# Reshaping a minibinder for a bacterial Clan AA aspartic protease

The target was a bacterial Clan AA aspartic protease: MGKVIERVKFTSLFDPNKSIEVEAVIDTGATMVVLPQNLVDELGLKKVREVKVRYANNATEVKSIYGVVTIEIKGRTGNFDVLAEAEGSQPLIGQVVLEVLDLVVDPKTRTLIPNPRSPDMPMIEIL

The starting minibinder was: EKISYVLLYAKFGDGRYLAFAFSSPESAYIIMKYLLEEAKNLDPETRKYAEEFIREYEEYYEQ

Predicted structure:
Amino acid sequence: MGKVIERVKFTSLFDPNKSIEVEAVIDTGATMVVLPQNLVDELGLKKVREVKVRYANNATEVKSIYGVVTIEIKGRTGNFDVLAEAEGSQPLIGQVVLEVLDLVVDPKTRTLIPNPRSPDMPMIEIL
Amino acid sequence: EKISYVLLYAKFGDGRYLAFAFSSPESAYIIMKYLLEEAKNLDPETRKYAEEFIREYEEYYEQ
């Protein structure tokens, strides 16, 4: 019932001295990595495009995509762009990270683990 | 808006790997160009893949 929360290290691919380690919610219902704008700014990321989001009340909002961070989580690393959200929002790790890094949620412990079928490195299926 | 990720994956002879996931081909292109121009201490493997991705992107889209 509770959230799956993991310690995640984010490092700017532009400057290795710009690195943060924070708790992030593992959200398999989200696609992207989501970071609050203050962390995006601290990491010195570059804005690469905007996307329009439509809410249930038919309102729309433009959100920005920034890149690129190296994400280290549970001993695995990869490089991702991120969706910026309001300052102070919780960092989110979306499904793209789990799929690229081949991580799964262990239902017994409610923690993120390397996929047991490939514990040494990610196995990425080519579709 | 639909998000279609571009995956770049490389395995090196020493067991290391390099993985990138970008939310679109255009995002990847823009970022790879920024990395070549502005990144501090960009490692040679990442630089090589950025250069290769840019070349392939420009060839595919005919500039």

Every structure and every effect on binding described here was computed, not measured.

## The second strand and its neighbors

What S23F/Y34I/E37K produced in the first step was weaker predicted binding, so the starting design remained the baseline, the design to beat. The binder's loop residue S23 had hydrogen-bonded to the target's R49 and D81, which a phenylalanine side chain cannot do. On the binder's helix, Y34 had rested against target F14 and K46, while E37 had no steady partner. The variant could not be placed reliably on the target, so blaming the loss of those contacts is an inference.

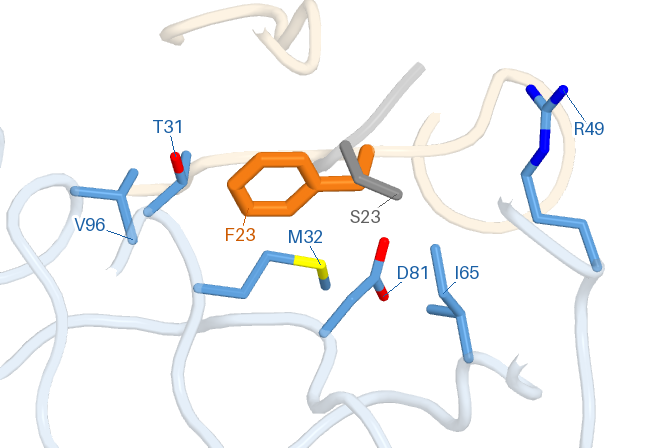
S23F near target M32, R49 and D81, with the old side chain in gray, the new one in orange and the target's residues in blue. The close-ups each come from a single predicted structure, whose polar contacts are dashed; only those that persist from model to model count as bonds in the text.

The next step tried E1Q/F22V, and predicted binding dropped. The binder's E1 had only grazed target K52, but F22, on its second strand, had packed against target V68. No dependable pose emerged, though valine may have been too short to fill the ring's place.

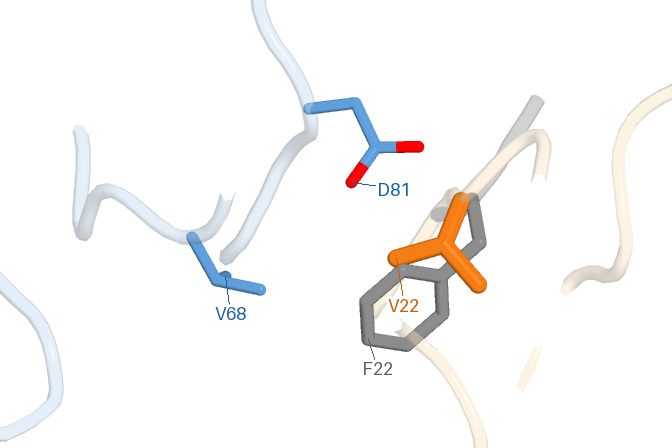
F22V beside target V68 and D81.

With E1D/A21I/L42I set against the baseline, the predicted advantage went to the baseline. The binder's E1 and L42 were marginal loop contacts, whereas A21 paired its backbone with target N79 and tucked its methyl group against target F80. A branched isoleucine might have crowded that strand pairing, but the variant's contacts were uncertain.

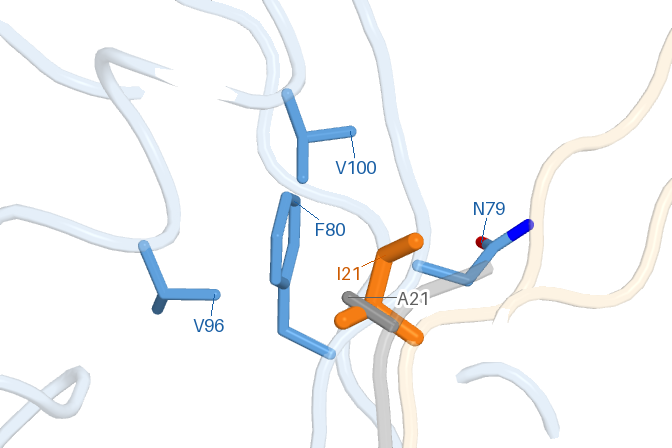
A21I among target N79, F80, V96 and V100.

F22L/S23V yielded weaker modelled binding and no trustworthy pose. These swaps removed both the ring that lay on target V68 and the hydroxyl beside target R49 and D81. Each position had now appeared in two losing variants, although neither had been changed alone.

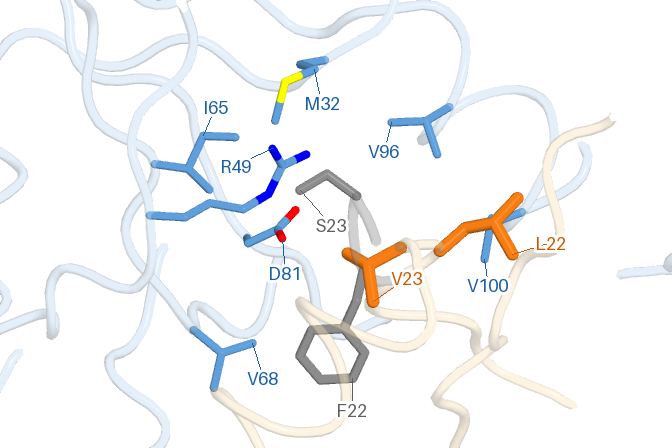
F22L/S23V laid onto the baseline's pose, near target R49, V68 and D81.

## The helix and the strand edge

When L35V/E38V was tried, predicted binding fell sharply. On the baseline's helix, L35 had nestled against target L13 and F14, and E38 had formed a salt bridge with target K46. The valines shortened one side chain and erased the other's charge, and valine also tends to sit poorly in helices. Without a credible pose, these possible causes could not be separated.

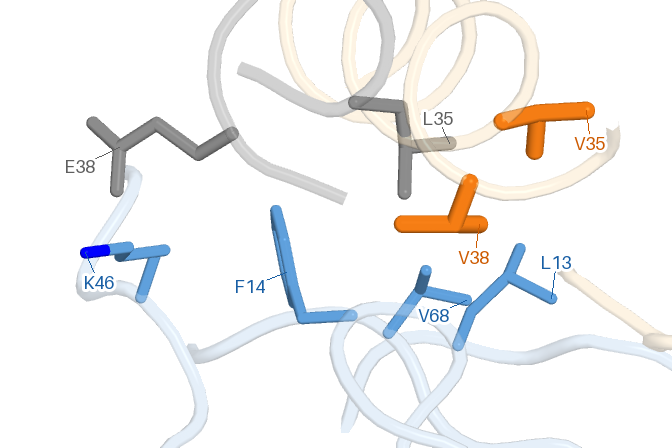
L35V/E38V overlaid on the baseline's pose, with target L13, F14 and K46.

E38L/A39V versus the baseline came out heavily in the baseline's favor in the prediction. The acid facing target K46 was gone again, and the binder's small loop residue A39, which had touched target F14, became bulkier. The binding mode was unresolved, but two large losses involving binder E38 suggested that its salt bridge mattered.

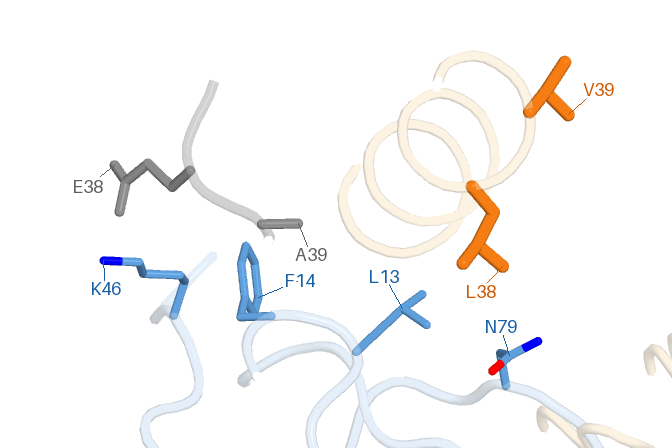
E38L/A39V superimposed on the baseline's pose, near target L13, F14 and K46.

What L7M/Y17W/L42F delivered was weaker computed binding. The binder's L7 and L42 had only brushed the target, while Y17, on the second strand, had hydrogen-bonded to the backbone of target T77 and leaned on target P122. Tryptophan is larger and lacks tyrosine's hydroxyl, a possible cost that the uncertain pose could not confirm.

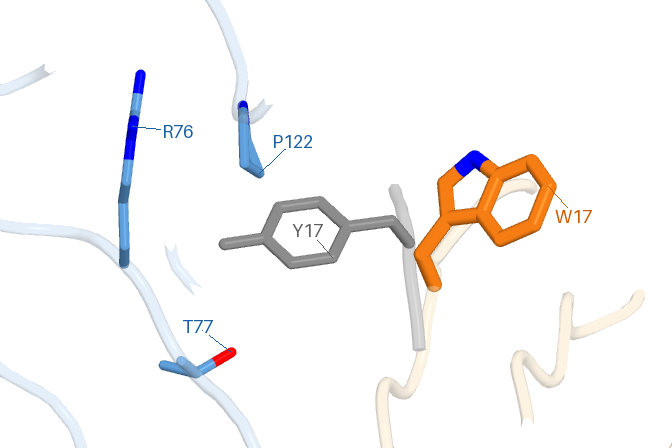
Y17W beside target R76, T77 and P122.

A19Q/I30K came next, and modelled binding declined. The binder's A19 had held target N79 through backbone hydrogen bonds, which glutamine could in principle keep. Its helix residue I30 had covered target V48, a greasy contact less suited to a charged lysine. With no reliable placement, neither swap could be singled out.

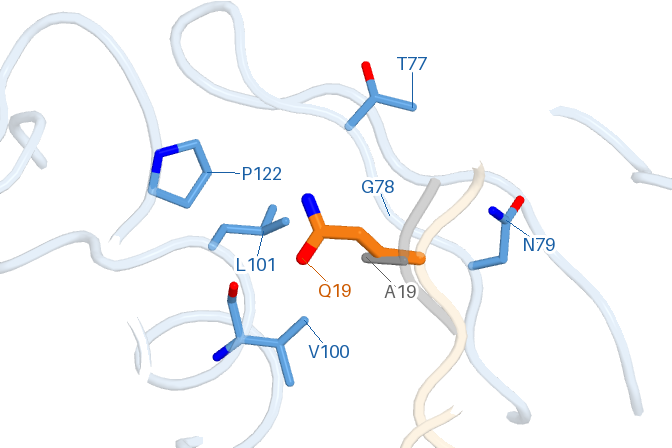
A19Q near target T77, G78, N79 and V100.

Between E1Q/Y34N/L35Y and the baseline, the prediction preferred the baseline. Besides altering the binder's tip, this step changed both helix residues that lay on target F14, shrinking one and enlarging the other. The new contacts were unclear, though the loss of binder Y34's broad ring was a feature shared with the first step.

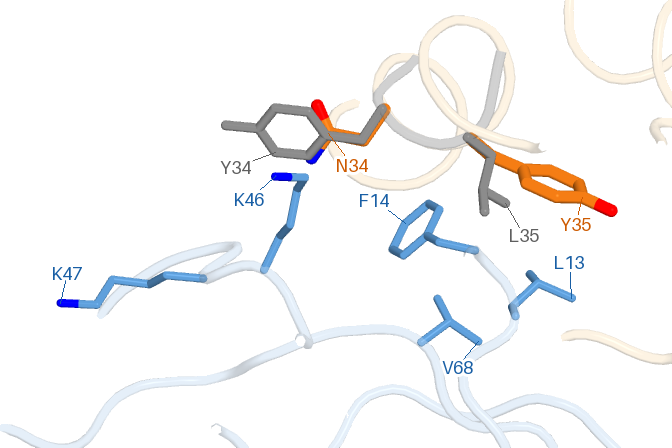
Y34N/L35Y facing target L13, F14, K46 and K47.

E1I/I3V/L35V left predicted binding about the same, and the starting design stayed the baseline. The binder's V35 still reached target L13 and F14, while V3 settled on target T31 and I1 skimmed it. Elsewhere, binder F22 gained contact with target D81, and binder S24 lost its hydrogen bond to target R49. Since L35V was tolerated here, the earlier L35V/E38V loss more likely came from E38V or from the combination.

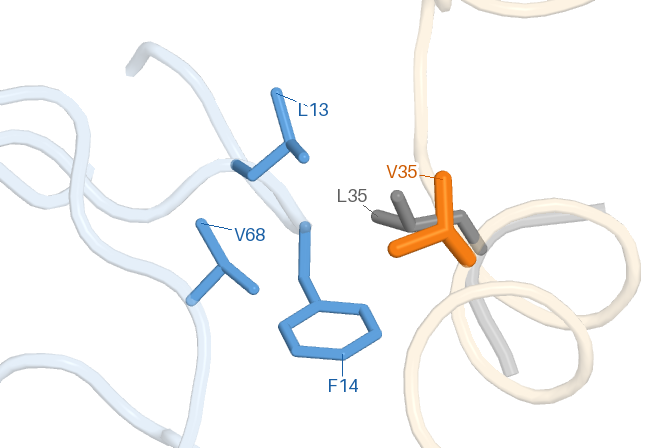
L35V next to target L13, F14 and V68.

## Across the sheet and the helix face

The following step tried L7R/I31N/N41Y; predicted binding rose, and all three swaps entered the baseline. On the binder's first strand, L7 had hardly reached target V100 and I124, but the longer, positive R7 lay against target E99 and V100 and formed a salt bridge with that glutamate. On the helix, I31 had contacted target V48, G67 and V68. Its replacement, N31, kept the last of these and used its amide to hydrogen-bond to target D81.

The binder's loop position 41 went from no steady contact to a faint touch on target F14. Binder Y34 also gained a hydrogen bond to the backbone of target K47, and binder F22 and E38 added packing with target D81 and K46, respectively. Giving two target acids polar partners plausibly helped, but no swap was isolated.

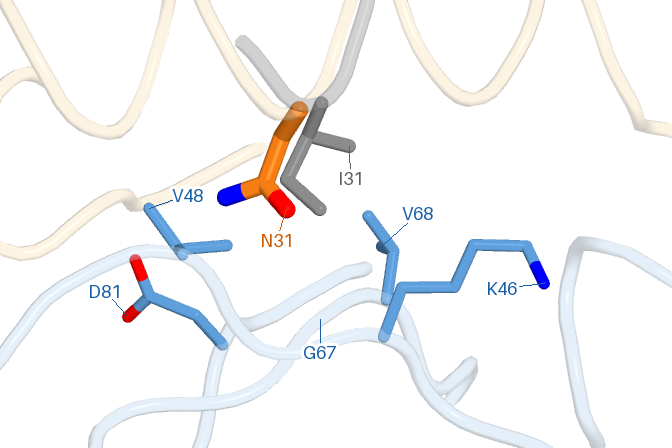
I31N among target V48, G67, V68 and D81.

R7L/L18M/L35F against this new baseline ended with the baseline ahead in predicted binding. Restoring leucine at binder position 7 removed the charge that paired with target E99, while binder L18 had been only a glancing neighbor of target N79. Binder L35 had fitted against target L13, F14 and V68, where a ring may have been too bulky, as with L35Y. No firm pose was available to check this.

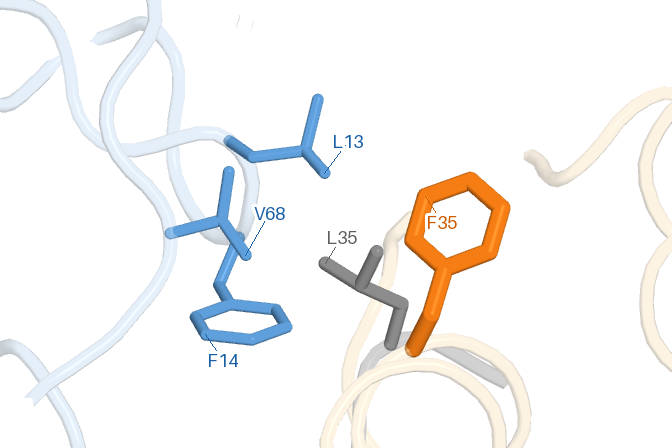
L35F beside target L13, F14 and V68.

What A19R/S27L produced was far weaker predicted binding, with no settled pose. Leucine could not replace the hydrogen bond from the binder's helix residue S27 to target R49. Arginine, meanwhile, put a long, charged side chain where the binder's strand paired with target N79. Either change could have been responsible.

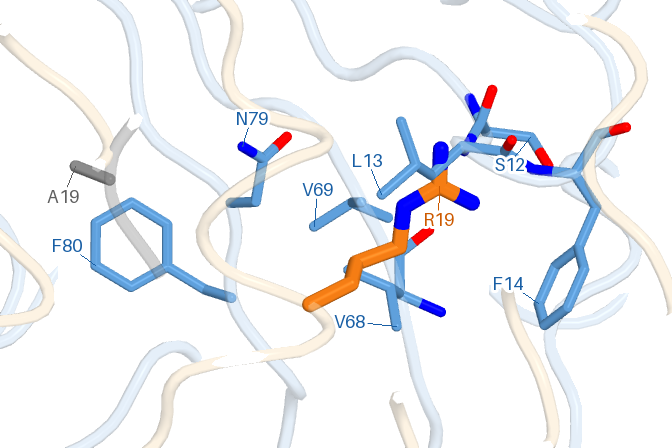
A19R laid onto the baseline's pose, with target L13, F14, N79 and F80.

On trying F22M/K40R, computed binding dropped steeply. The binder's F22 had been seated on target V68 and D81, and its loop residue K40 had made a backbone hydrogen bond to target F14 and a salt bridge with target D15. Arginine preserves that charge, which made the lost ring the likelier culprit, although the variant's placement was too doubtful to tell.

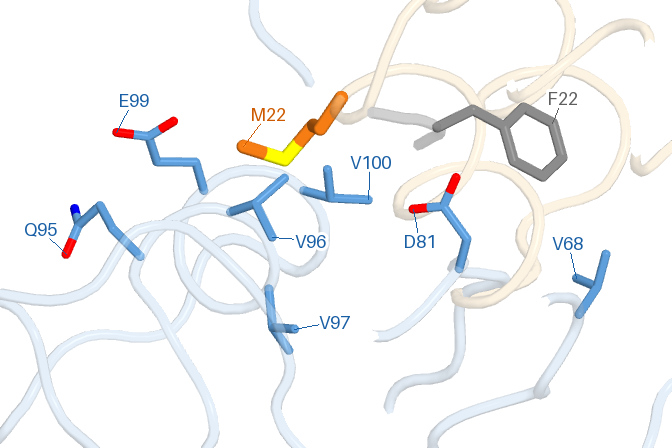
F22M overlaid on the baseline's pose, with target V68, D81, V96 and V100.

L18V/L35Q versus the baseline was a predicted tie, and neither swap was kept. The binder's V18 grazed target N79 just as leucine had, and Q35 held on to target L13 while letting go of F14 and V68. Binder N31 picked up target G67, and binder F22 lost target D81. Position 35 apparently did not require a strictly hydrophobic side chain.

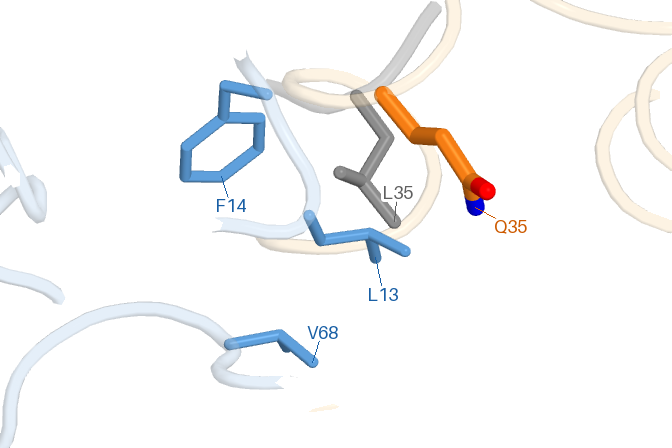
L35Q near target L13, F14 and V68.

## The N-terminal loop and the strands

The result of Y5K/Y17F/S24N was weaker modelled binding. In the binder's N-terminal loop, Y5 had lain across target T31, M32 and V96, an uncharged patch that may not welcome lysine. Binder S24 had hydrogen-bonded to target R49, while binder Y17 no longer had a steady partner. The replacements' contacts could not be established.

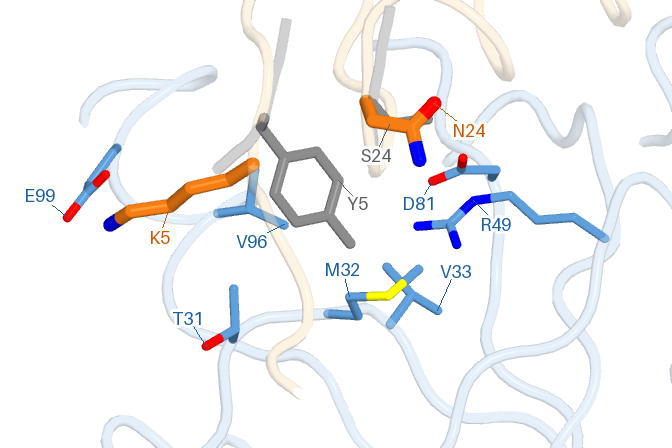
Y5K/S24N with target T31, M32, R49 and V96.

Another step tried E1N/Y5L/K11R; predicted binding held about steady, and the baseline stood. The binder's L5 retained target T31 and V96 but gave up M32, which binder S23 now touched. Binder N1 lightly brushed target R49 and V51, and position 11 had no stable contact before or after. An aromatic ring therefore seemed dispensable at position 5.

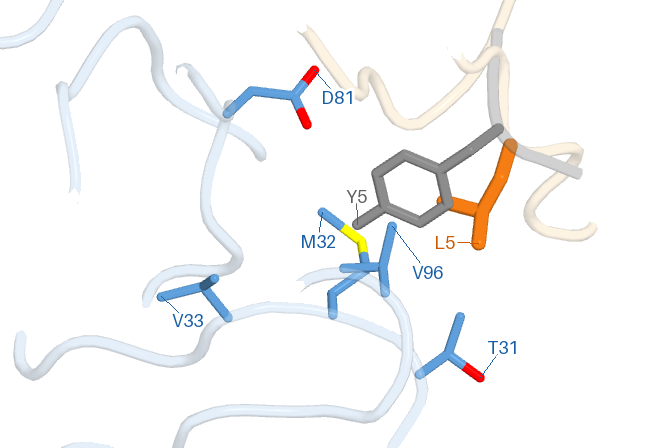
Y5L beside target T31, M32 and V96.

Comparing F22N/S27Q with the baseline gave the baseline a wide predicted lead. A small polar amide replaced the ring on target V68 and D81, and a longer side chain replaced the serine bonded to target R49. No convincing pose was found. Every variant that altered binder F22 or S27 had lost ground, though always alongside another swap.

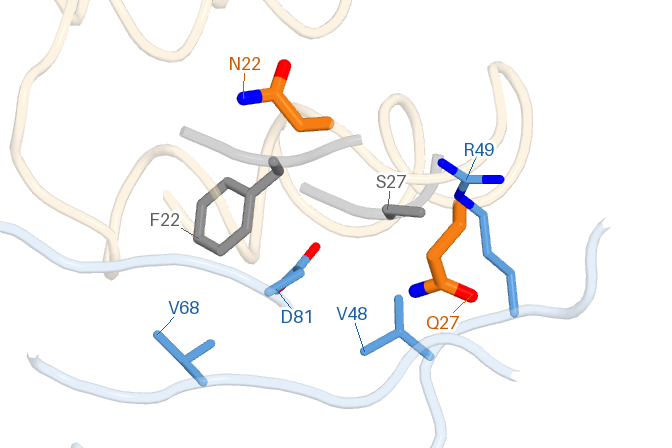
F22N/S27Q near target V48, R49, V68 and D81.

What Y5P/A19Q produced was far tighter predicted binding, and both swaps joined the baseline. The binder's P5 kept target T31 and V96 while releasing M32, and proline's ring may have steadied the loop. Binder Q19 preserved alanine's backbone bonds to target N79, and its extra reach added a hydrogen bond to the backbone of target T77 and packing against target V100.

The binder's F22, S23 and Y34 also gained packing with target F80, M32 and K47, respectively. In exchange, binder R7 lost its salt bridge to target E99, and binder S23 lost a backbone hydrogen bond to target R49. A19Q had earlier been part of a losing pair with I30K, on a different baseline, so either that partner masked its value or its value depended on context.

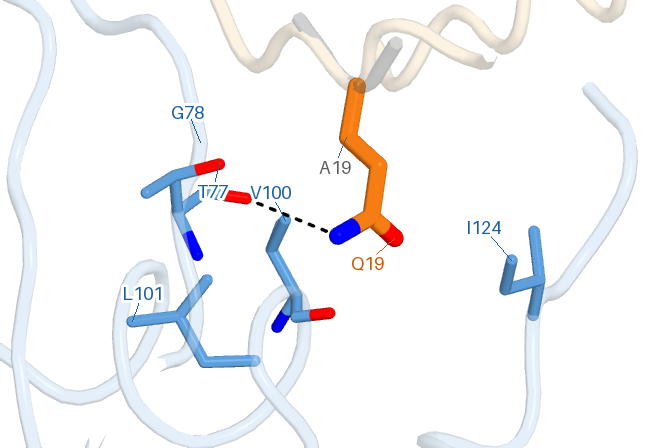
A19Q among target T77, G78, V100 and L101.

## The whole interface

The best design carried Y5P/L7R/A19Q/I31N/N41Y and was predicted to bind far better than the start, with a confidently modelled interface: EKISPVRLYAKFGDGRYLQFAFSSPESAYINMKYLLEEAKYLDPETRKYAEEFIREYEEYYEQ

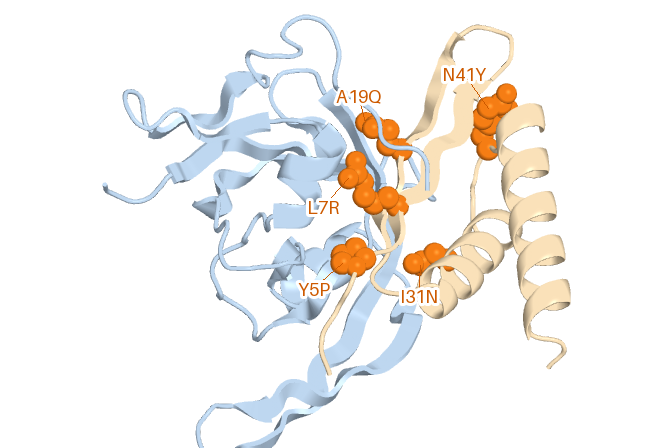
The final complex, with the target in pale blue, the binder in pale orange and the side chains that differ from the start as orange spheres.

The predictions favored a binder whose second strand paired with target N79 through the backbone at positions 19 and 21. Along that stretch they favored glutamine at 19 to reach target T77 and V100, a small alanine at 21 against target F80, phenylalanine at 22 over target V68, and serine at 23 to bond with target D81.

On the binder's helix, the favored pattern mixed polar and greasy contacts: S27 to target R49, N31 to target D81, an acid at 38 to target K46, I30 on target V48, and Y34 across target F14 and K46 to V48. Near the N-terminus, a nonpolar residue at 5 suited target T31 and V96, with proline in the best design. Arginine at 7 lay on target V100, and its salt bridge appeared optional.

The predictions disfavored variants that replaced the binder's F22, S23, S27, Y34 or E38, enlarged A21, or placed a positive charge at 5, 19 or 30. Position 35 tolerated valine and glutamine, but both variants with an aromatic ring there fared worse. Because swaps always came in groups, each of these preferences remains an inference.